A methionine on a β-strand lies at the heart of this site on the target, an acylphosphatase from Ruminococcus. It offers a binder both a flexible, oily side chain and a backbone available for hydrogen bonding, next to an acidic helix. The binder here is a 122-residue nanobody. All structures and binding effects below come from computation, and experiments would be needed to confirm them.

Target: MLTKRKKVRKYIRFYGQVQAVGFRWRTMQAAQLYGATGWVRNEYDDSVSMEIQGTERQIDDVIAALDRGSYIVIERMEVKQLEPVEDENGFRVKYH

Starting nanobody: DVQLVESGGGSVQAGGSLRLSCAASGRLDDSYNLAWFRQAPGKEREFVVAILRKIGAKSYADSVKGRFTISVDNAKDTVYLQMNSLKPEDTAVYYCAAGRSVSFEPESFDYWGLGTQVTVSS

Co-folded model of the target and the binder:
């Protein structure tokens, strides 16, 4: 008998050299690869914010896939737990 | 088979500094995140800071931002916590922890140290 894993939702804010370095597109590609849903957005304070939903394993795999690129430097993250959203599909880059 | 051993705790006056160390006695590959938690008497164990070793990112609880700094020596499998501008409310037993999840809840960590006491007096 198969048991579905519980979906969780997290807000994550990334600080460092994370804008204009391909970070949002790398995040979207990783989320799509591992099946997580949500969005990622540049913020006015040069940070990047994200809401990501999936199993804990899916989210952990996305974060682990955010390797340091040539110009990507993730110095600090903030992580908060959110309530899951029903019927969310896909992962997108969001704009203000 | 992995043991985490904290050291560097003690007593200090408010405004002072302490540096905690946590040495791993087994093999922790870089997929393990390293964290500090603390527990004051009568309170739940609370998250202080973590470092995600694979990507190098750090996460700080709001109560310690700007005062505490985490660092790691991957060659020695040792994590450090520099605590500056200490306040009486920082008084607690400080625990080192290791786990693979980015959930910073205590149940998400696989390995725990026994803790080291930090006491900050007025």
């Amino acid at each position: 008998m198969l048991t579905k894993r519980k979906k969780v939702r997290k807000y994550i804010r990334f600080y460092g050299q994370v804008q204009a370095v391909g970070f949002r597109w790398r995040t979207m590609q990783a989320a799509q690869l591992y099946g997580a849903t949500g969005w990622v957005r540049n913020e006015y304070d040069d940070s990047v914010s994200m809401e990501i939903q999936g199993t804990e394993r899916q989210i952990d795999d996305v974060i682990a896939a955010l390797d340091r690129g040539s110009y990507i430097v993730i110095e600090r993250m903030e992580v908060k737990q959110l309530e899951p959203v029903e019927d969310e599909n896909g992962f997108r880059v969001k704009y203000h | 088979d992995v043991q985490l051993v904290e050291s560097g705790g003690g007593s200090v006056q408010a405004g002072g500094s302490l540096r905690l160390s946590c040495a791993a006695s087994g093999r922790l590959d870089d997929s393990y995140n390293l964290a500090w938690f603390r527990q004051a008497p009568g309170k739940e164990r609370e998250f202080v800071v973590a470092i995600l070793r694979k990507i190098g990112a750090k996460s700080y609880a709001d109560s310690v931002k700007g005062r505490f700094t985490i660092s790691v020596d991957n060659a020695k499998d040792t994590v450090y916590l520099q605590m500056n501008s200490l306040k009486p409310e920082d008084t607690a037993v400080y625990y080192c922890a290791a786990g693979r999840s980015v959930s910073f809840e205590p149940e998400s960590f696989d390995y725990w140290g026994l803790g080291t006491q930090v006491t900050v007096s007025s």

Numbering runs sequentially along each chain, with no antibody scheme. Initially, the nanobody's CDR2 pairs with the target strand around that methionine, Met77, while CDR3 reaches the target's Asp60 and Ile63 on the helix and Val79 on the strand. Every replacement is in the nanobody, and each mutant is compared with the parent, the best design so far.

## Mutant 1

Leu52Phe in CDR2 comes with Ser103His and Phe104Tyr in CDR3. Leu52 rests on the target's Met77, Ser103 grazes its Lys10 and Glu56, and Phe104 covers its Val79.

Predicted binding is reduced, and no reliable pose emerges. The added bulk may be hard to accommodate, but no single replacement can be blamed.

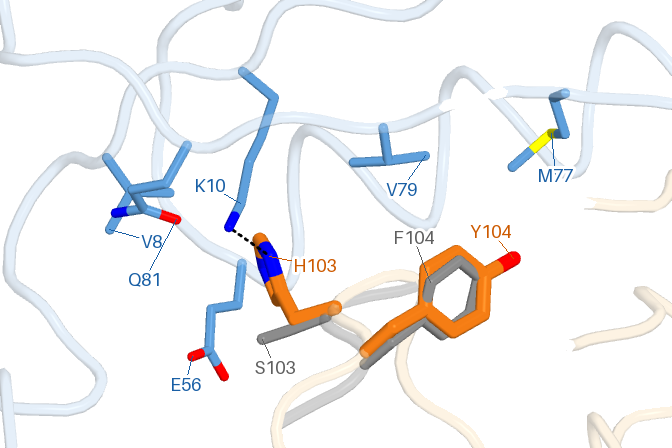
Ser103His and Phe104Tyr near target Lys10, Glu56 and Val79, with old side chains gray, new ones orange and target residues blue. These views use one predicted model apiece and draw its polar contacts as dashes; the description keeps to bonds found in a majority of the models.

## Mutant 2

Lys58Glu changes a CDR2 residue whose backbone pairs with target Glu75 and Met77. Ser103Tyr enlarges the serine beside target Lys10 and Glu56.

The modelled interaction gets weaker, leaving the pose uncertain. A new negative charge near the target's Glu75 could be unfavorable, as could a large ring at 103.

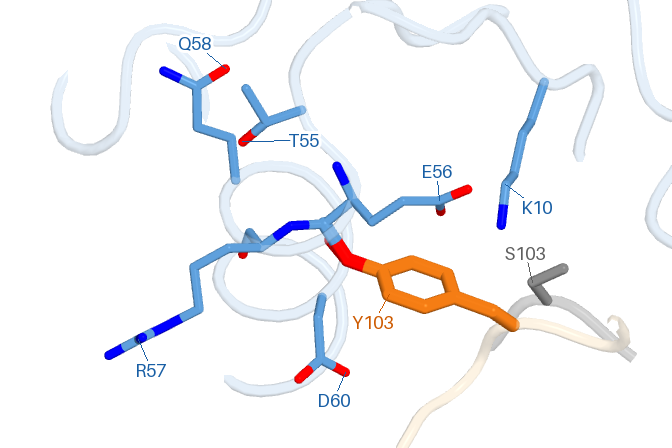
Ser103Tyr near target Lys10, Glu56 and Asp60.

## Mutant 3

Both replacements are in CDR3: Ser101His, where serine hydrogen-bonds to target Asp60, and Phe104Trp, where phenylalanine lies on target Val79.

Predicted binding is greatly improved, making this the new parent. His101 keeps the hydrogen bond and also packs against target Glu56 and Asp60, while Trp104 stays on Val79. Nanobody Ile55 now touches target Asp67, and the backbone of nanobody Val102 bonds to target Lys10. Histidine plausibly suits the acidic helix by combining a hydrogen-bond donor with a flat packing surface, though tryptophan may share the credit.

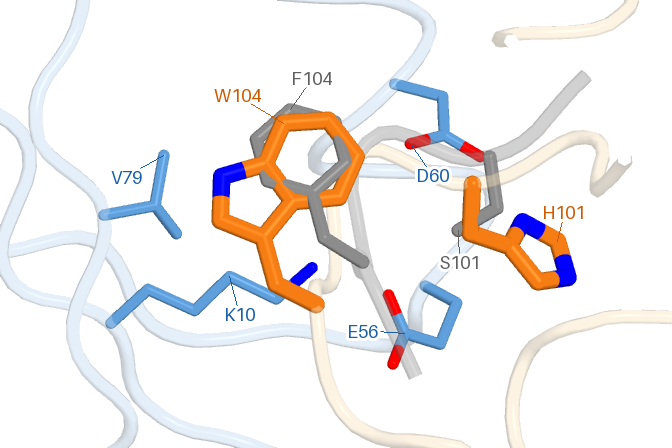
Ser101His and Phe104Trp with target Lys10, Glu56, Asp60 and Val79.

## Mutant 4

Leu52Gln and Ser59Leu alter CDR2 residues that meet target Met77, the leucine by packing and the serine by bonding to its backbone. Ser108Thr changes a CDR3 residue that brushes target Glu56.

The modelled interaction gets much weaker, with no dependable pose. Leucine cannot supply serine's side-chain hydrogen bond, and glutamine puts a polar group beside the methionine. Either could matter.

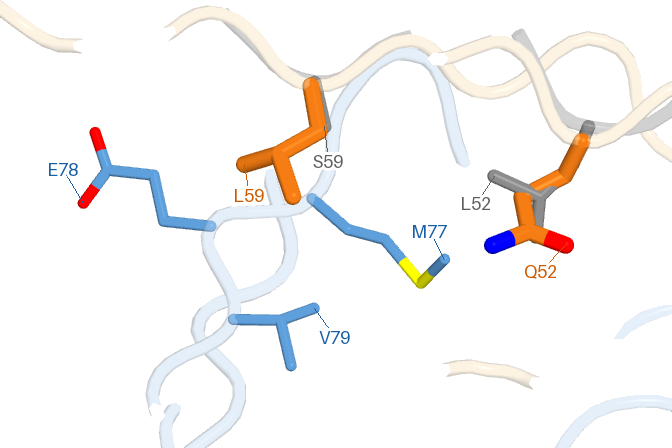
Ser59Leu and Leu52Gln beside target Met77, Glu78 and Val79.

## Mutant 5

Here Ile55Tyr in CDR2 joins Trp104Ile and Ser108Asn. On the target, Ile55 touches Asp67, Trp104 covers Val79 and Ser108 just reaches Glu56.

Predicted binding is sharply reduced, and the nanobody cannot be placed with confidence. One possibility is that tyrosine's rigid ring fits poorly between helix and strand.

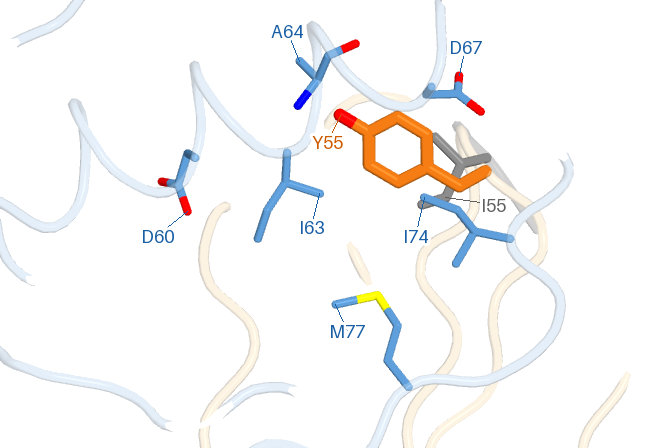
Ile55Tyr, overlaid on the parent's pose, near target Ile63, Asp67, Ile74 and Met77.

## Mutant 6

Arg100Thr removes a CDR3 arginine that only skims target Asp60. His101Ser reverts the histidine that bonds to Asp60 and packs on it and Glu56.

The result is a much weaker modelled interaction. Thr100 and Ser101 make only glancing contact with the helix, and target Lys10 bonds to nanobody Ser103 instead of the Val102 backbone. Losing both the histidine contacts and a positive charge near this acidic patch is a likely cause.

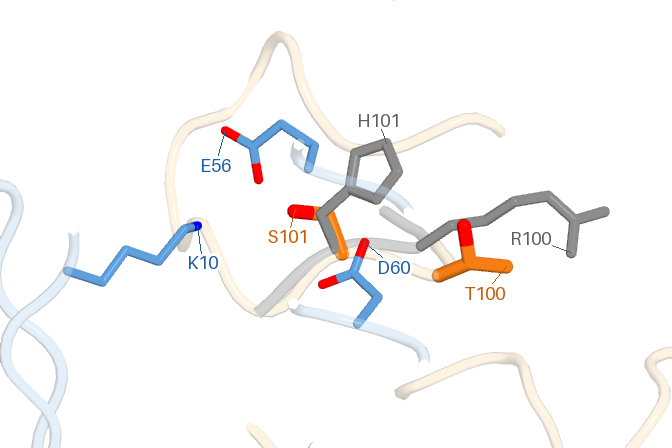
His101Ser and Arg100Thr facing target Lys10, Glu56 and Asp60.

## Mutant 7

Leu52Tyr and Ile55Met change two CDR2 residues that pack on target Met77 and Asp67, respectively.

Predicted binding is improved, and both replacements are carried forward. Tyr52 stays on Met77, while Met55 spans target Asp67, Ile74 and Met77. An unbranched, flexible chain probably suits the space between helix and strand. Nearby, nanobody Val102 takes over from Ala57 in touching Met77 but loses its backbone bond to target Asp60, and Trp104 extends to target Glu78.

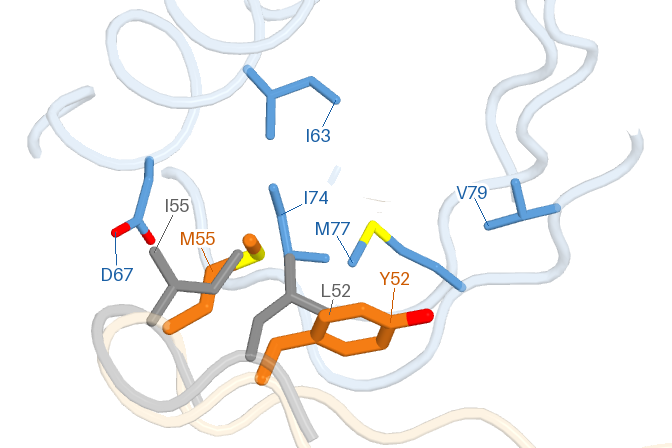
Ile55Met and Leu52Tyr among target Ile63, Asp67, Ile74 and Met77.

## Mutant 8

His101Ser is now paired with Trp104Glu. The histidine sits against target Glu56 and Asp60, and the tryptophan against target Glu78 and Val79.

Predicted binding is essentially unchanged, so the parent stays. Ser101 bonds to Asp60, and Glu104 both packs on Val79 and bonds to its backbone. Nanobody Met55 reaches target Ile63, and Val102 regains its backbone bond to Asp60. These gains may offset the lost rings, neither of which is indispensable here.

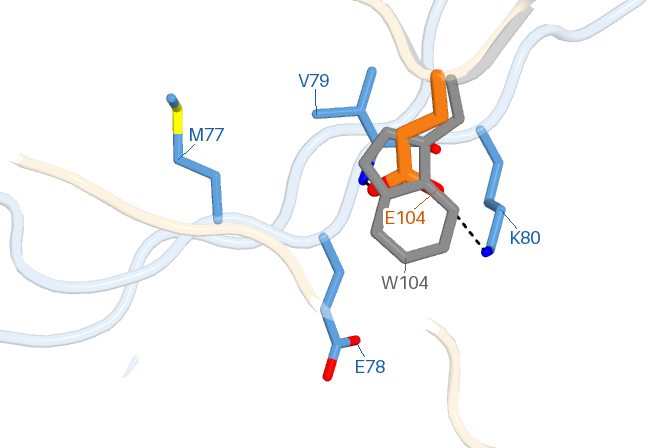
Trp104Glu beside target Glu78, Val79 and Lys80.

## Mutant 9

Lys58Ser shortens the residue paired through its backbone with target Glu75 and Met77. Glu105Leu replaces a CDR3 glutamate lying against target Gln81.

The modelled interaction gets weaker. Ser58 keeps the pairing and Leu105 still meets Gln81, so the contacts do not explain the loss.

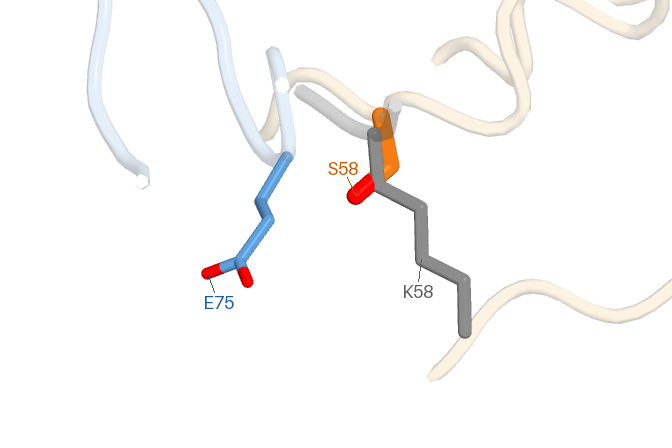
Lys58Ser next to target Glu75.

## Mutant 10

This mutant combines Tyr52Arg, Ser103Asp and Ser108Asn. Tyr52 packs on target Met77, while Ser103 lightly touches target Lys10 and Val79, and Ser108 target Glu56.

A large reduction in predicted binding follows. Arg52 forms a salt bridge with target Asp67, but neither it nor nanobody Met55 packs on Met77, although Ala57 does again. Asp103 lands near the like-charged Glu56, which Asn108 merely grazes. Repulsion and rearranged packing seem to outweigh the salt bridge.

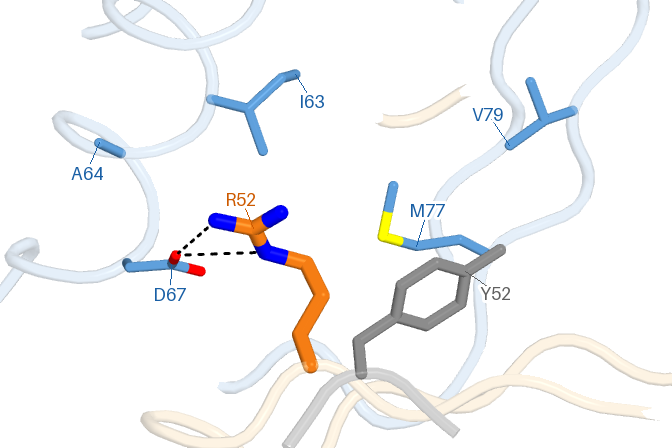
Tyr52Arg near target Ile63, Asp67 and Met77.

## Mutant 11

Ser59Asn changes the serine bonded to the backbone of target Met77. Arg100Leu and Ser103Thr alter residues at the margins, by target Asp60 and by target Lys10 and Val79, respectively.

The modelled interaction gets far weaker, and no convincing pose is found. Asparagine can hydrogen-bond, but may be too long to reproduce serine's geometry. Losing the arginine's charge could also contribute.

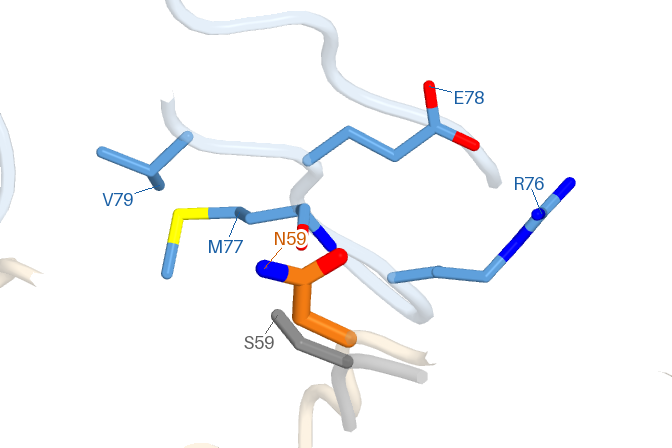
Ser59Asn alongside target Arg76, Met77 and Glu78.

## Mutant 12

Gly56Ser in CDR2 accompanies Val102Asp and Ser103Gln. Gly56 has no steady partner, and Ser103 skims target Lys10 and Val79. Val102 packs on target Ile63 and Met77 and bonds through its backbone to Lys10.

Predicted binding is heavily reduced, without a trustworthy pose. The simplest inference is that aspartate would bury a charge against hydrophobic side chains, close to an already acidic helix.

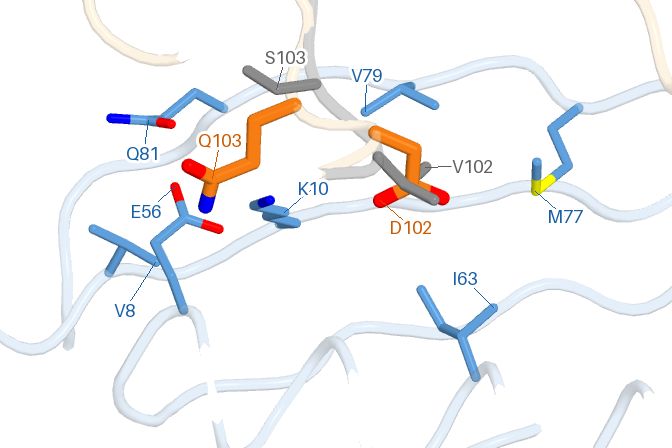
Val102Asp and Ser103Gln, overlaid on the parent's pose, near target Lys10, Glu56, Ile63 and Met77.

## Mutant 13

Tyr52Trp, Met55Phe and Gly56Ile all enlarge CDR2. Tyr52 touches target Met77, Met55 spans target Asp67, Ile74 and Met77, and Gly56 makes no lasting contact.

The modelled interaction gets much weaker, and the pose is unresolved. The larger rings may crowd the site, or the loop may need the backbone freedom of glycine.

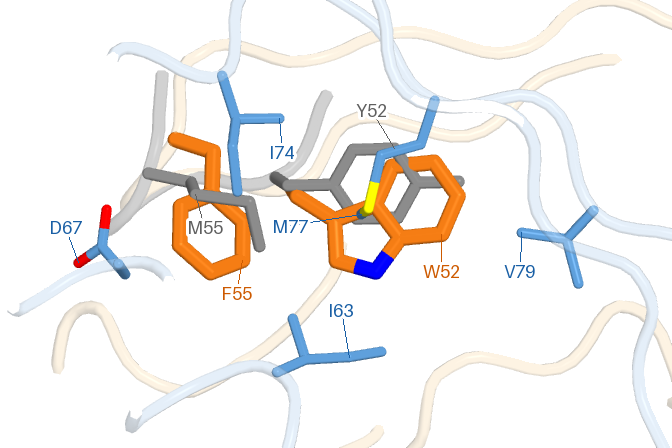
Met55Phe and Tyr52Trp around target Asp67, Ile74 and Met77.

## Mutant 14

Gly56Gln, His101Phe and Ser108Thr come together. The glycine has no regular target contact, the histidine bonds to target Asp60 and packs on it and Glu56, and the serine brushes Glu56.

Predicted binding is strongly reduced. Phe101 packs on target Lys4 and Glu56 but leaves Asp60, while Gln56 and Thr108 hardly touch the target. Since serine and histidine can both bond to Asp60 and phenylalanine cannot, that bond may matter more than having a ring.

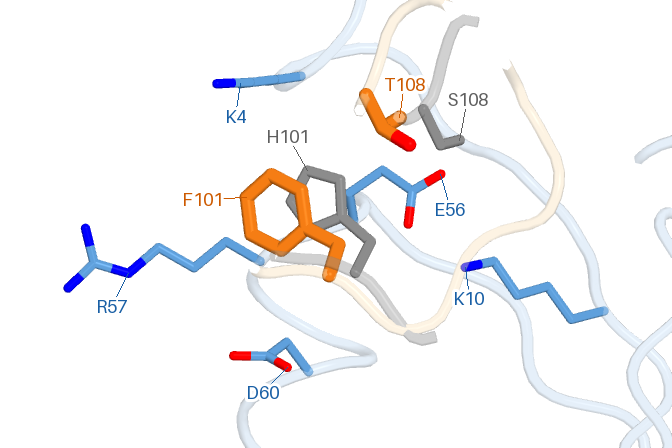
His101Phe and Ser108Thr near target Lys4, Glu56 and Asp60.

## Mutant 15

Ala57Tyr and Ser59Gly flank CDR2's backbone pairing. Ala57 rests on target Ile74 and Glu75, and Ser59 bonds to the backbone of target Met77.

The modelled interaction gets far weaker. Tyr57 bonds to target Asp67 and packs on Ile74 and Met77, but the pose shifts. Gly59 scarcely reaches Met77, nanobody Val102 loses contact with it, and Lys58 no longer pairs with Glu75. The tyrosine may push the loop aside just as its serine anchor disappears.

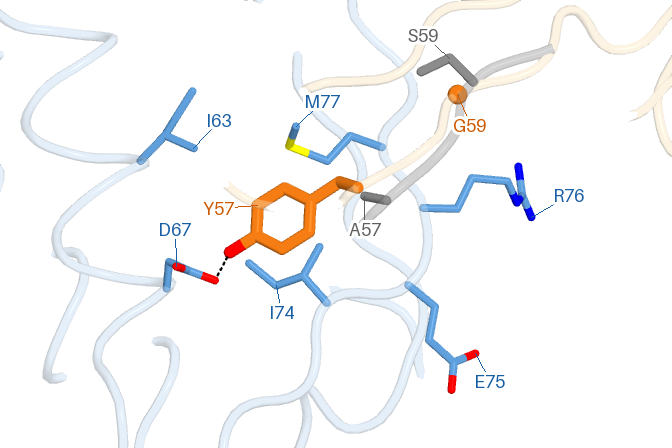
Ala57Tyr and Ser59Gly with target Asp67, Ile74, Glu75 and Met77.

## Mutant 16

Tyr52Leu restores the original residue against target Met77, and Lys58Gln neutralizes the residue paired with target Glu75 and Met77.

Predicted binding is about unchanged, and the parent is kept. Leu52 and Gln58 preserve those contacts. Nanobody Val102 regains its bond to target Asp60, while Met55 leaves Met77 and Trp104 leaves target Glu78. Position 58 apparently needs no positive charge, and the tolerance of leucine hints that Met55 contributed more than Tyr52 in mutant 7.

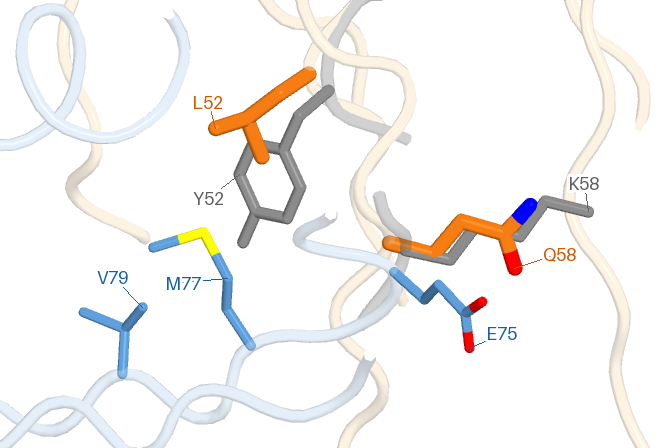
Lys58Gln and Tyr52Leu beside target Glu75, Met77 and Val79.

## Mutant 17

Val102Leu and Ser103Thr each add one carbon. Val102 packs on target Ile63 and Met77 and bonds to target Lys10, while Ser103 grazes Lys10 and target Val79.

Small as these changes are, the modelled interaction gets much weaker. Leu102 keeps Lys10 and Ile63 but not Met77, and Thr103 makes only faint contacts. Nanobody Trp104 and Glu105 lose target Glu78 and Gln81, respectively. Moving the branch point at 102, or adding one at 103, may reshape CDR3.

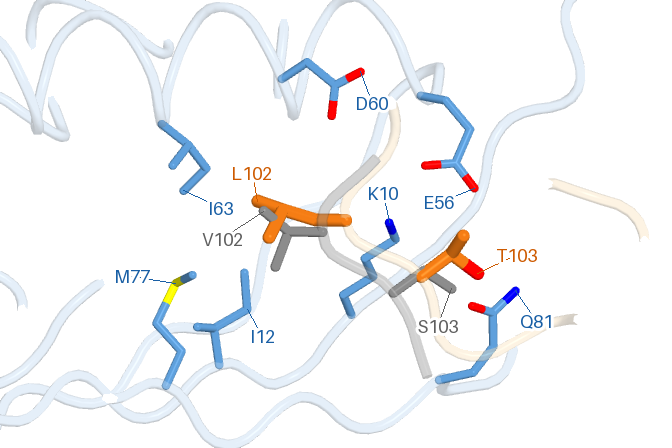
Val102Leu and Ser103Thr near target Lys10, Glu56, Ile63 and Gln81.

## Mutant 18

Tyr52Val, Ala57Val and Val102Ile all introduce β-branched side chains. On the target, Tyr52 touches Met77, Ala57 touches Ile74 and Glu75, and Val102 packs on Ile63 and Met77 while bonding to Lys10.

Predicted binding is improved, and all three replacements are kept. Val52 has no steady contact, but Val57 packs on target Ile74, Arg76 and Met77. Ile102 holds Ile63, and its backbone bonds to both Lys10 and target Asp60. Nanobody Met55 trades Ile74 for Ile63, Lys58 loses its pairing with Glu75, and Trp104 leaves target Glu78. Valine at 57 may take over the packing on Met77, while isoleucine adds bulk at 102 and, unlike leucine, retains valine's branching. Their separate contributions are unknown.

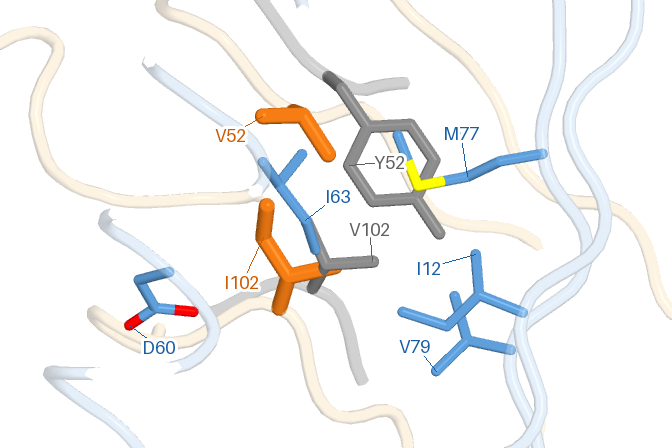
Val102Ile and Tyr52Val near target Asp60, Ile63 and Met77.

## The resulting design

Mutant 18 is the best overall, with a confidently modelled interface and greatly improved predicted binding over the start. It carries Leu52Val, Ile55Met, Ala57Val, Ser101His, Val102Ile and Phe104Trp.

Final nanobody: DVQLVESGGGSVQAGGSLRLSCAASGRLDDSYNLAWFRQAPGKEREFVVAIVRKMGVKSYADSVKGRFTISVDNAKDTVYLQMNSLKPEDTAVYYCAAGRHISWEPESFDYWGLGTQVTVSS

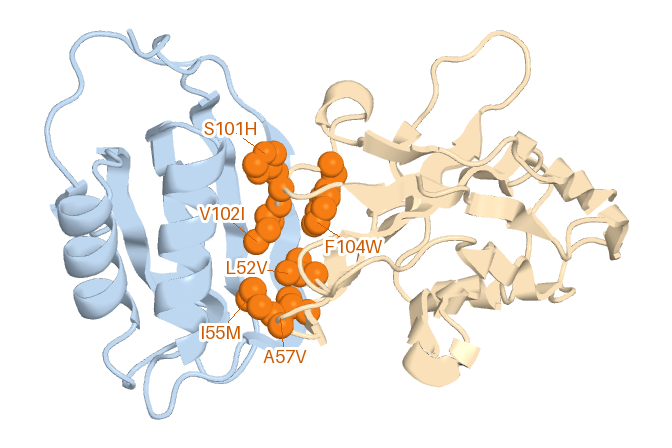
The final complex, with the target pale blue, the nanobody pale orange and side chains that differ from the start as orange spheres.

## What this target wants

The predictions favor hydrophobic packing around target Ile63, Ile74 and Met77, supplied by a flexible methionine at nanobody position 55, a compact valine at 57 and a β-branched residue at 102. Position 52 need not touch the target in that arrangement. The backbone of nanobody residue 58 and the serine at 59 anchor CDR2 to the backbone of Met77.

In CDR3, they favor a hydrogen-bond donor at 101 facing target Asp60, with histidine adding packing. Position 104 should cover target Val79, as tryptophan does, although glutamate is tolerated in one combination.

They argue against large rings at nanobody positions 55 and 57, and against acidic residues at 102 and 103. Keeping the nanobody's Gly56, Ser59, Arg100, Ser103 and Ser108 also looks prudent, since every mutant altering one has reduced predicted binding. Those mutants all carry other replacements too, so the case for each residue remains indirect.